# Fitting a nanobody to 8-oxo-dGTP diphosphatase

A charged protein surface is comfortable in water, so a binder must make up for the water it displaces. This site on 8-oxo-dGTP diphosphatase from Actinomycetes poses that problem in several forms: a helix mixing glutamates with arginines, a glycine-rich strand offering mostly backbone, and loops where hydrophobic and acidic residues sit side by side.

Target sequence: MRTDLPRGAVAIITNSKGELLLHLRDDIPSIAWPGHWSVLGGGCDPGEHPRRAIVRELREEAGLTITRLEELCEVFDEHGSGQLITVYAANWDGDAALLPLSEGAKLSWVAPGQLDTLTIPPFIRTAIDRYLAARP

Starting nanobody: EVKLVESGGGLVQPGGSLRLSCAASGSLFSRMTIGWYRQTPGKQRDLVADIAAIGITRYGDSVKGRFTISRDNTKNTVYLQMNSLKPEDTAVYYCYGKHKWDPRYWGQGTQVTVSS

Backbone model:
Amino acid sequence: MRTDLPRGAVAIITNSKGELLLHLRDDIPSIAWPGHWSVLGGGCDPGEHPRRAIVRELREEAGLTITRLEELCEVFDEHGSGQLITVYAANWDGDAALLPLSEGAKLSWVAPGQLDTLTIPPFIRTAIDRYLAARP
Amino acid sequence: EVKLVESGGGLVQPGGSLRLSCAASGSLFSRMTIGWYRQTPGKQRDLVADIAAIGITRYGDSVKGRFTISRDNTKNTVYLQMNSLKPEDTAVYYCYGKHKWDPRYWGQGTQVTVSS
Repeated sequence: MRTDLPRGAVAIITNSKGELLLHLRDDIPSIAWPGHWSVLGGGCDPGEHPRRAIVRELREEAGLTITRLEELCEVFDEHGSGQLITVYAANWDGDAALLPLSEGAKLSWVAPGQLDTLTIPPFIRTAIDRYLAARP
Repeated sequence: EVKLVESGGGLVQPGGSLRLSCAASGSLFSRMTIGWYRQTPGKQRDLVADIAAIGITRYGDSVKGRFTISRDNTKNTVYLQMNSLKPEDTAVYYCYGKHKWDPRYWGQGTQVTVSS
């Protein structure tokens, strides 16, 4: 049972073209998965349910207000943060270049066919692959 | 690695004011959400306020309108201005930092006592 692990949440956000909203993690040795491309999200605050955490994290990281989120699965970041992460899905068709990001942050729409050109944490790639495989 | 250094706090009369500071070491400050939780004995830590790297703020219901959080990126420091203090604001205040999925960063805590 993994119920005693620290918890987090991430969101697989796609646009009407089927592209995924990914961000480049800071390349600093002290953080989990430095320099990797990933989805938006973060750890839960004390006592915070993963669904509330993902709504908050989208707002904090990118100024996104997205509340229609479908829960997809849980994944475990064994080799990084050690968190049990709830994966959500959402649709958003905005322009990533217009989002309010902190200095130096990078957020991009990425086509599924371009995923193999990026370095992505394995547990995130697993979640993305599951999401893509489940679409009709 | 990030280290959070807290300052401020102390004893103040009801209706008084205090300003807490939290300075962050390391290169992550400009990417972090930083703020405070407070704790009284036997209770959970409660959010007081925090401020995201992009400037979005949150306040606990009991402090909204009385406390103001701000950040100064040139000094790698976040400030909590606490006005109109009440006895129920008495607690240990912990500086709190977070960056995405990384483990949380906590300061050592500072005592705030509001008493006549």

All structures and binding outcomes here are computational estimates, and none has been measured. Residues are numbered sequentially along each chain, without an antibody numbering scheme. Each design is compared with the parent sequence, meaning the best one so far. Mutations are always in the binder, whose three binding loops are CDR1, CDR2 and CDR3.

## CDR3 and the edge of CDR2

Q: What does Y105I do at the end of CDR3, where Tyr105 has no lasting contact with the target?

A: The design ranks better, and Y105I is carried forward. Ile105 makes no lasting contact either. Elsewhere, binder Arg31 shifts from target Gly104 to Ala105, binder Ile54 leaves target Pro100, and binder His99 loses a hydrogen bond to target Asp26. These changes do not explain the gain.

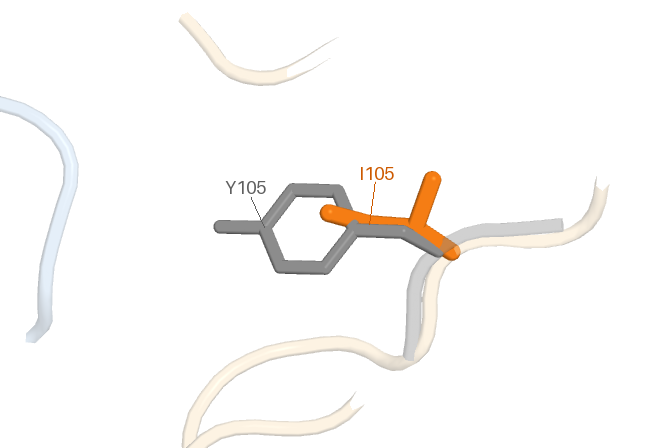
Y105I, with the old side chain gray and the new one orange; target residues, blue in close-ups, are too distant to appear here. The close-ups each come from a single predicted structure, whose polar contacts are dashed; the text follows the consensus of the predictions, so the two can differ.

Q: Binder Lys100 rests on target His23, forms a salt bridge with Glu61 and bonds backbone to backbone with Gly43. How does K100Q fare?

A: It comes out behind in the prediction, so lysine stays. Gln100 keeps the backbone bond and hydrogen-bonds to target His23 and Arg25, but a neutral amide cannot form the salt bridge. In this setting, the new bonds probably do not repay that loss.

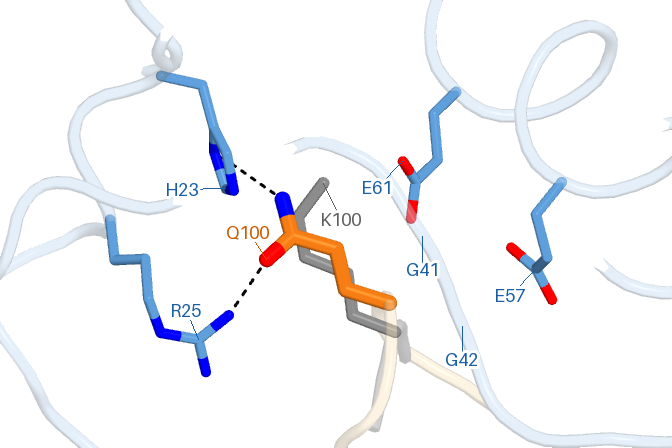
K100Q among target His23, Arg25, Glu57 and Glu61.

Q: Ala53 in CDR2 only grazes target Ser102. What follows from A53V?

A: The design is inferior by the score and is dropped. Val53 still only grazes that serine. Binder His99 regains its bond to target Asp26, but binder Ile54 loses target Ser102 and binder Arg31 loses target Ala105. The branched side chain may disturb its neighbours while adding no packing of its own.

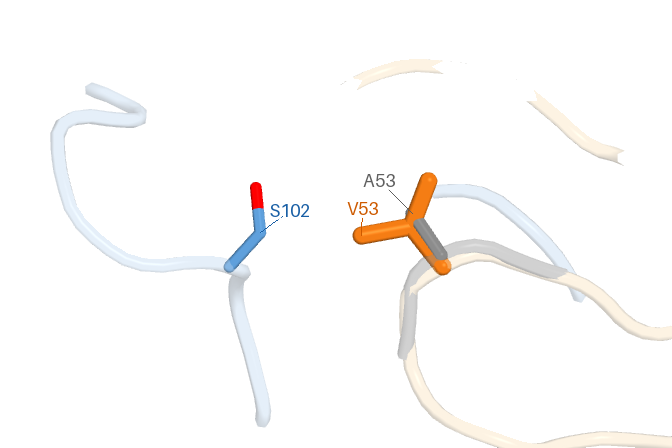
A53V beside target Ser102.

Q: Trp101 in CDR3 lies against target Val10, Arg25, Gly41, Gly42, Phe123 and Ile124, with its backbone bonded to Gln83. What happens with W101H?

A: This design comes out ahead in the prediction and becomes the parent sequence. His101 keeps the backbone bond, sits against target Gly41, Gly42, Gln83 and Ile85, and adds hydrogen bonds to Gln83 and the Gly42 backbone. Its small ring can both donate and accept hydrogen bonds, which plausibly outweighs the lost hydrophobic contact.

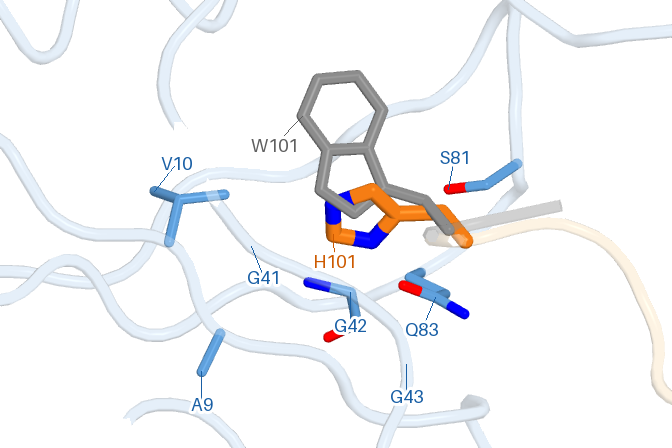
W101H with target Val10, Gly41, Gly42 and Gln83.

Q: Binder Lys100 still meets target His23, Gly43 and Glu61. How does K100Q behave with His101 as its neighbour?

A: It ranks far worse and is not kept. No reliable binding arrangement is predicted, so there are no new contacts to inspect. Losing the salt bridge to target Glu61 may cost more without the broad packing of a tryptophan next door.

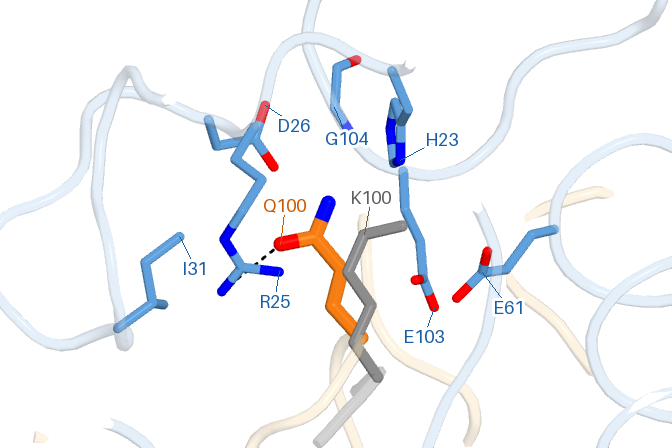
K100Q with target His23, Arg25, Glu61 and Glu103.

## Packing contacts of CDR1 and CDR2

Q: Leu28 in CDR1 leans on Ile31 in a target loop. What is the effect of L28F?

A: The design is far inferior by the score, and leucine stays. The nanobody cannot be placed with confidence. One possibility is that a rigid aromatic ring does not fit where the smaller leucine does.

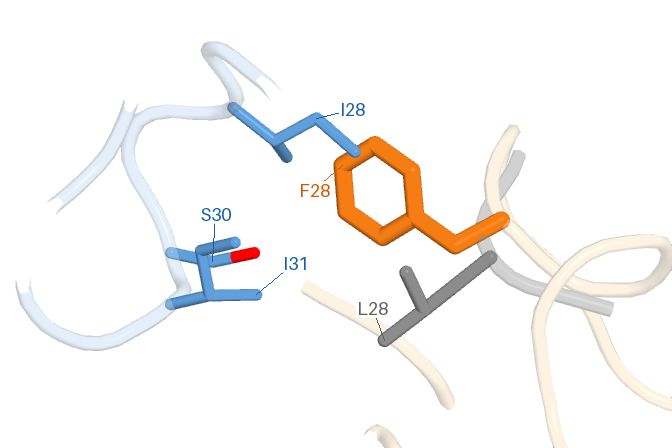
L28F near target Ile28, Ser30 and Ile31.

Q: What about L28I, which swaps the leucine touching target Ile31 for its isomer?

A: It falls far behind in the prediction and is discarded. The new isoleucine meets the target's Ile28 instead. Some contacts appear elsewhere, including a salt bridge from binder Lys98 to target Glu57, but CDR3 loses hydrogen bonds to target Gly42, Gly43 and Gln83. Together with L28F, this suggests that shape matters here beyond hydrophobicity.

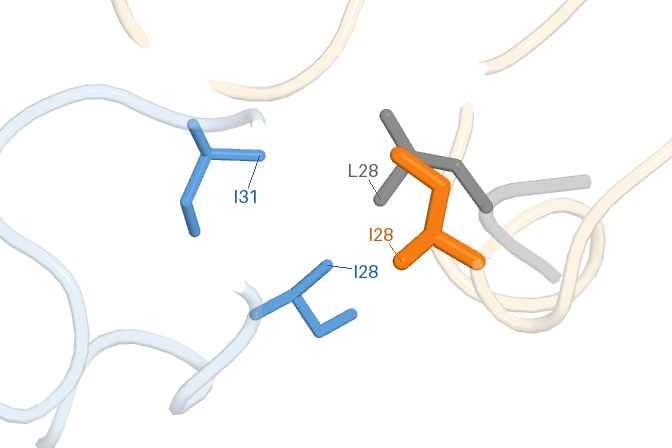
L28I beside target Ile28 and Ile31.

Q: Ala52 in CDR2 sits against Glu60 on the target helix. Where does A52T rank?

A: It ranks far worse, with no dependable model of the complex, so alanine remains. Threonine adds a branch close to the backbone, which may crowd a glutamate that also pairs with binder Arg58 and Lys98.

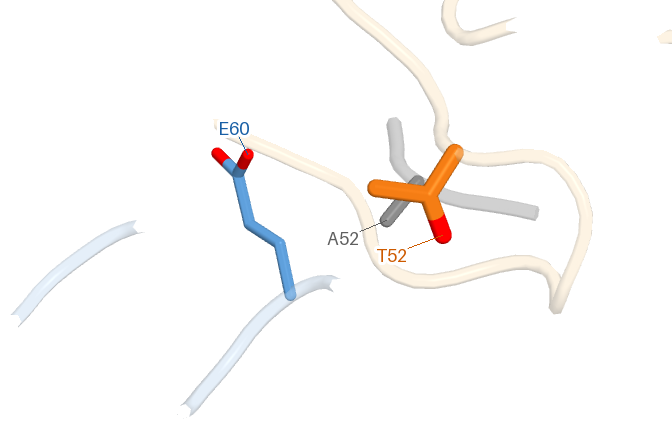
A52T next to target Glu60.

## The CDR3 tip and the charged contacts around it

Q: Binder His101 touches target Gly41 and Ile85 and hydrogen-bonds to Gly42 and Gln83. What does H101Y change?

A: The design comes out far behind in the prediction and is set aside. Tyr101 contacts target Arg25, Gly42 and Phe123 and keeps the backbone bond to Gln83, but histidine's side-chain bonds are gone. Tyrosine seems to offer neither the polar fit of histidine nor the broad surface of tryptophan.

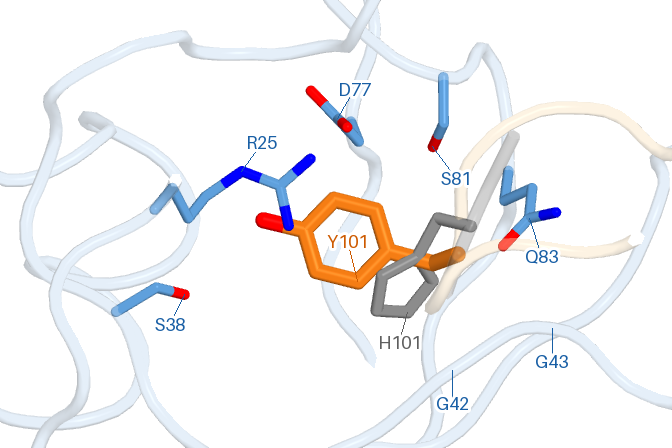
H101Y with target Arg25, Gly42, Ser81 and Gln83.

Q: Binder Ile54 covers target Glu60, Ala62 and Pro100 through Ser102, binder Lys100 pairs with target Glu61, and binder Asp102 touches target Ile31. How does I54G+K100G+D102S compare?

A: It is far inferior by the score, yields no trustworthy pose and is dropped. Shortening these side chains removes packing surface and charges, and the glycines may loosen both loops. This design cannot separate their effects.

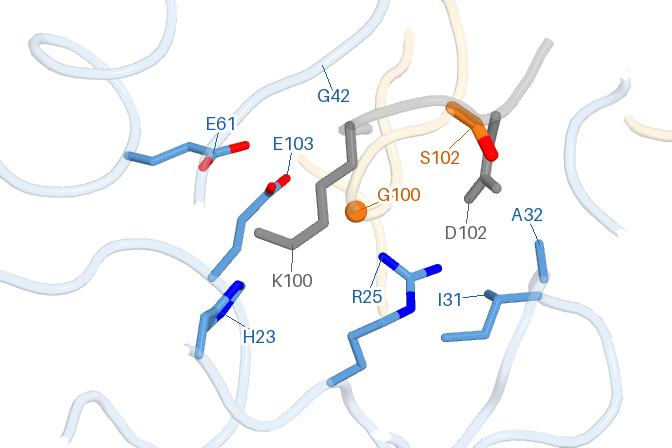
The K100G+D102S mutations with target His23, Arg25, Ile31 and Glu61.

Q: What does K100S do on its own, replacing the lysine that reaches target His23 and Glu61?

A: The design ranks far worse, and the parent sequence stands. Its placement on the target is uncertain, but serine is probably too short to supply either lysine's salt bridge or glutamine's hydrogen bonds.

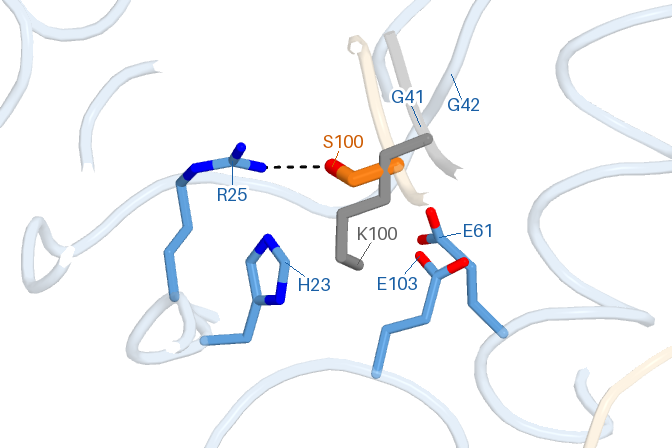
K100S among target His23, Arg25, Gly42 and Glu61.

Q: Binder Ile54 lies between target Glu60 and the Leu101 loop, binder Lys98 pairs with target Asp45 and Glu60, and binder His101 bonds to target Gly42 and Gln83. What comes of I54D+K98N+H101Q?

A: It lands far behind in the prediction, without a credible complex, and is rejected. Adding a negative charge and removing a positive one near target Glu60 is likely unfavorable, although no single mutation can be blamed.

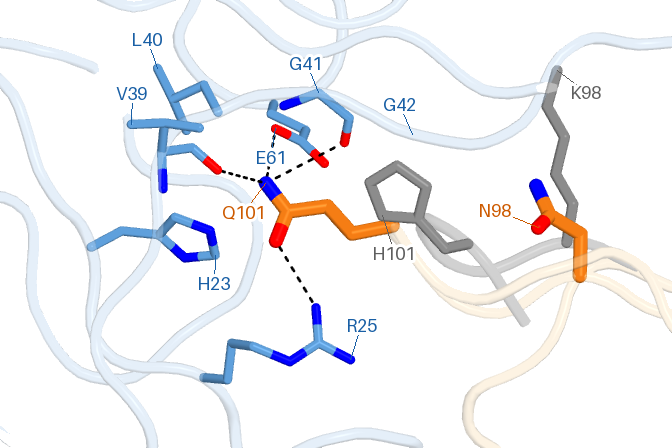
The K98N+H101Q mutations with target His23, Arg25, Gly41, Gly42 and Glu61.

Q: Binder Ser27 in CDR1 brushes target Ile28, while binder Ala52 and Asp102 touch target Glu60 and Ile31 respectively. How does S27F+A52R+D102H perform?

A: It ranks far worse and is not retained. The prediction settles on no convincing arrangement. Every replacement is larger, so crowding could outweigh any attraction between the new arginine and target Glu60, but the cause is unresolved.

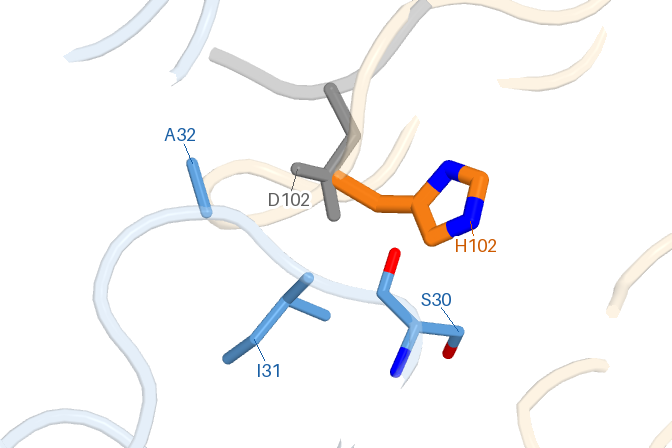
The D102H mutation near target Ser30, Ile31 and Ala32.

Q: Arg58 in CDR2 forms salt bridges with target Asp45 and Glu60 while lying against the like-charged Arg56. What is the result of R58G?

A: The design is far inferior by the score, so arginine stays. No pose is predicted with confidence. The salt bridges probably matter more than any repulsion from target Arg56, and glycine may also make the backbone too flexible.

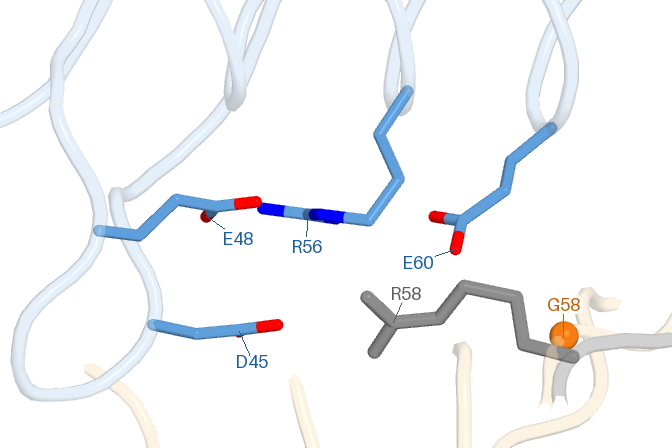
R58G with target Asp45, Glu48, Arg56 and Glu60.

Q: In CDR3, His99 touches target Ile31, Lys100 pairs with target Glu61, and His101 bonds to target Gly42 and Gln83. What happens with H99Y+K100Q+H101W?

A: The design is superior by the score, and all three mutations enter the parent sequence. Tyr99 lies against target Arg25, Asp26 and Ile31, hydrogen-bonding to both the side chain and backbone of Asp26. Gln100 bonds to target His23 and Arg25 and keeps the backbone link to Gly43. Trp101 contacts target Arg25, Trp33, Gly42, Ser81 and Phe123.

This sequence differs only by H99Y from the first K100Q design, which ranks below an earlier parent sequence. Tyrosine therefore makes the difference in that background, perhaps by completing a cluster around target Arg25 and Asp26. Whether glutamine beats lysine beside Tyr99 is untested.

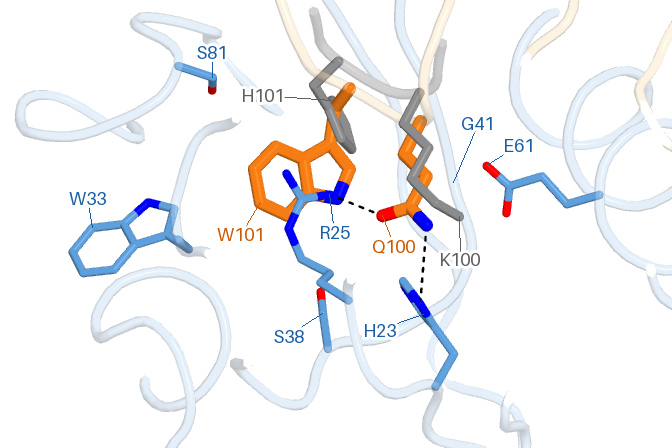
The K100Q+H101W mutations with target His23, Arg25, Trp33, Glu61 and Ser81.

## CDR2 between the target's helix and loop

Q: Binder Ile54 nestles against target Glu60, Pro100 and Leu101. What does I54G do alone?

A: It comes out far behind in the prediction, and isoleucine stays. Gly54 merely skims target Ser102. CDR3 gains backbone hydrogen bonds to target Glu103 and Gln83, but CDR1 loses contacts with target Asp26, Glu103 and Gly104. Isoleucine likely fills the space between helix and loop, steadying nearby contacts as well.

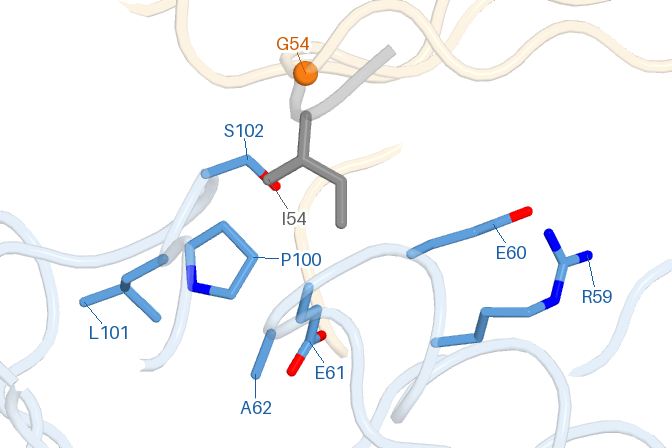
I54G with target Glu60, Pro100, Leu101 and Ser102.

Q: Binder Ala53 still has only a glancing contact with target Ser102. How does A53I fare?

A: It ranks worse and is left out. Ile53 reaches target Glu61, but binder Ile54 loses target Leu101, and binder Arg31 loses its bonds to the backbone of target Glu103 and Gly104. As with valine, extra bulk appears to displace useful neighbours.

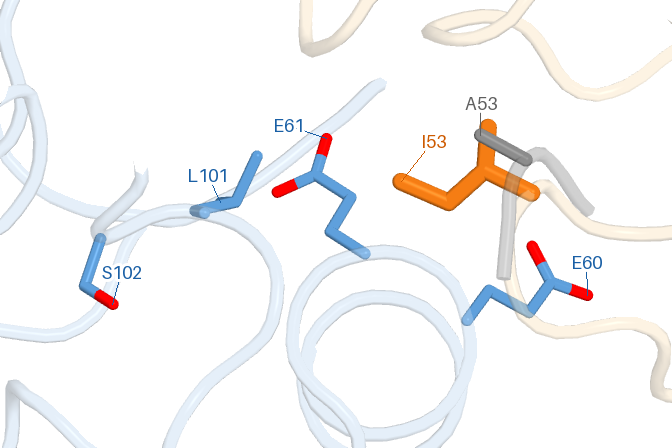
A53I with target Glu60, Glu61, Leu101 and Ser102.

## The whole interface

The best design carries H99Y+K100Q+Y105I, with position 101 back at its original tryptophan. It ranks far better than the starting nanobody, and its interface is predicted with confidence.

Final sequence: EVKLVESGGGLVQPGGSLRLSCAASGSLFSRMTIGWYRQTPGKQRDLVADIAAIGITRYGDSVKGRFTISRDNTKNTVYLQMNSLKPEDTAVYYCYGKYQWDPRIWGQGTQVTVSS

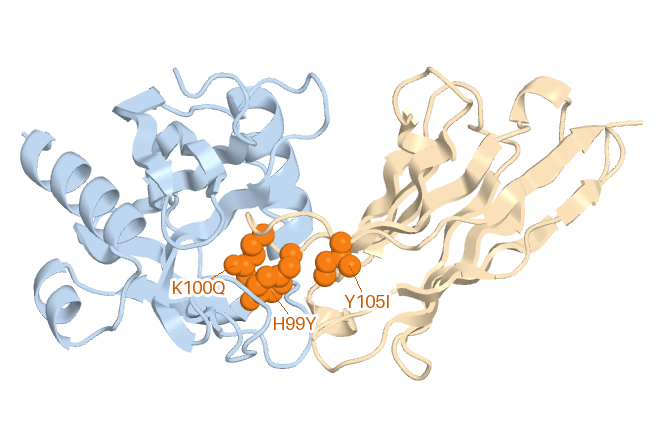
The final complex, with the target pale blue, the binder pale orange and the side chains of H99Y+K100Q+Y105I as orange spheres.

The predictions favor a CDR3 that combines aromatic packing with hydrogen bonds: Tyr99 against target Arg25 and Asp26, and a long polar side chain at binder position 100 reaching target His23. Lysine is preferred there beside His99, while glutamine serves between Tyr99 and Trp101. Binder position 101 suits histidine or tryptophan, depending on its neighbours. Isoleucine is favored over tyrosine at binder position 105, for no evident reason.

Around this core, the favored designs keep binder Arg58 and Lys98 positive opposite target Asp45 and Glu60, and binder Arg31 opposite target Asp26, although only Arg58 is tested alone. Binder Leu28 and Ile54 supply closely fitted hydrophobic side chains, and Ala52 and Ala53 stay small. In the binder, the predictions argue against enlarging those alanines, reshaping Leu28, placing tyrosine at 101, or cutting back the side chains at 54, 58 and 100.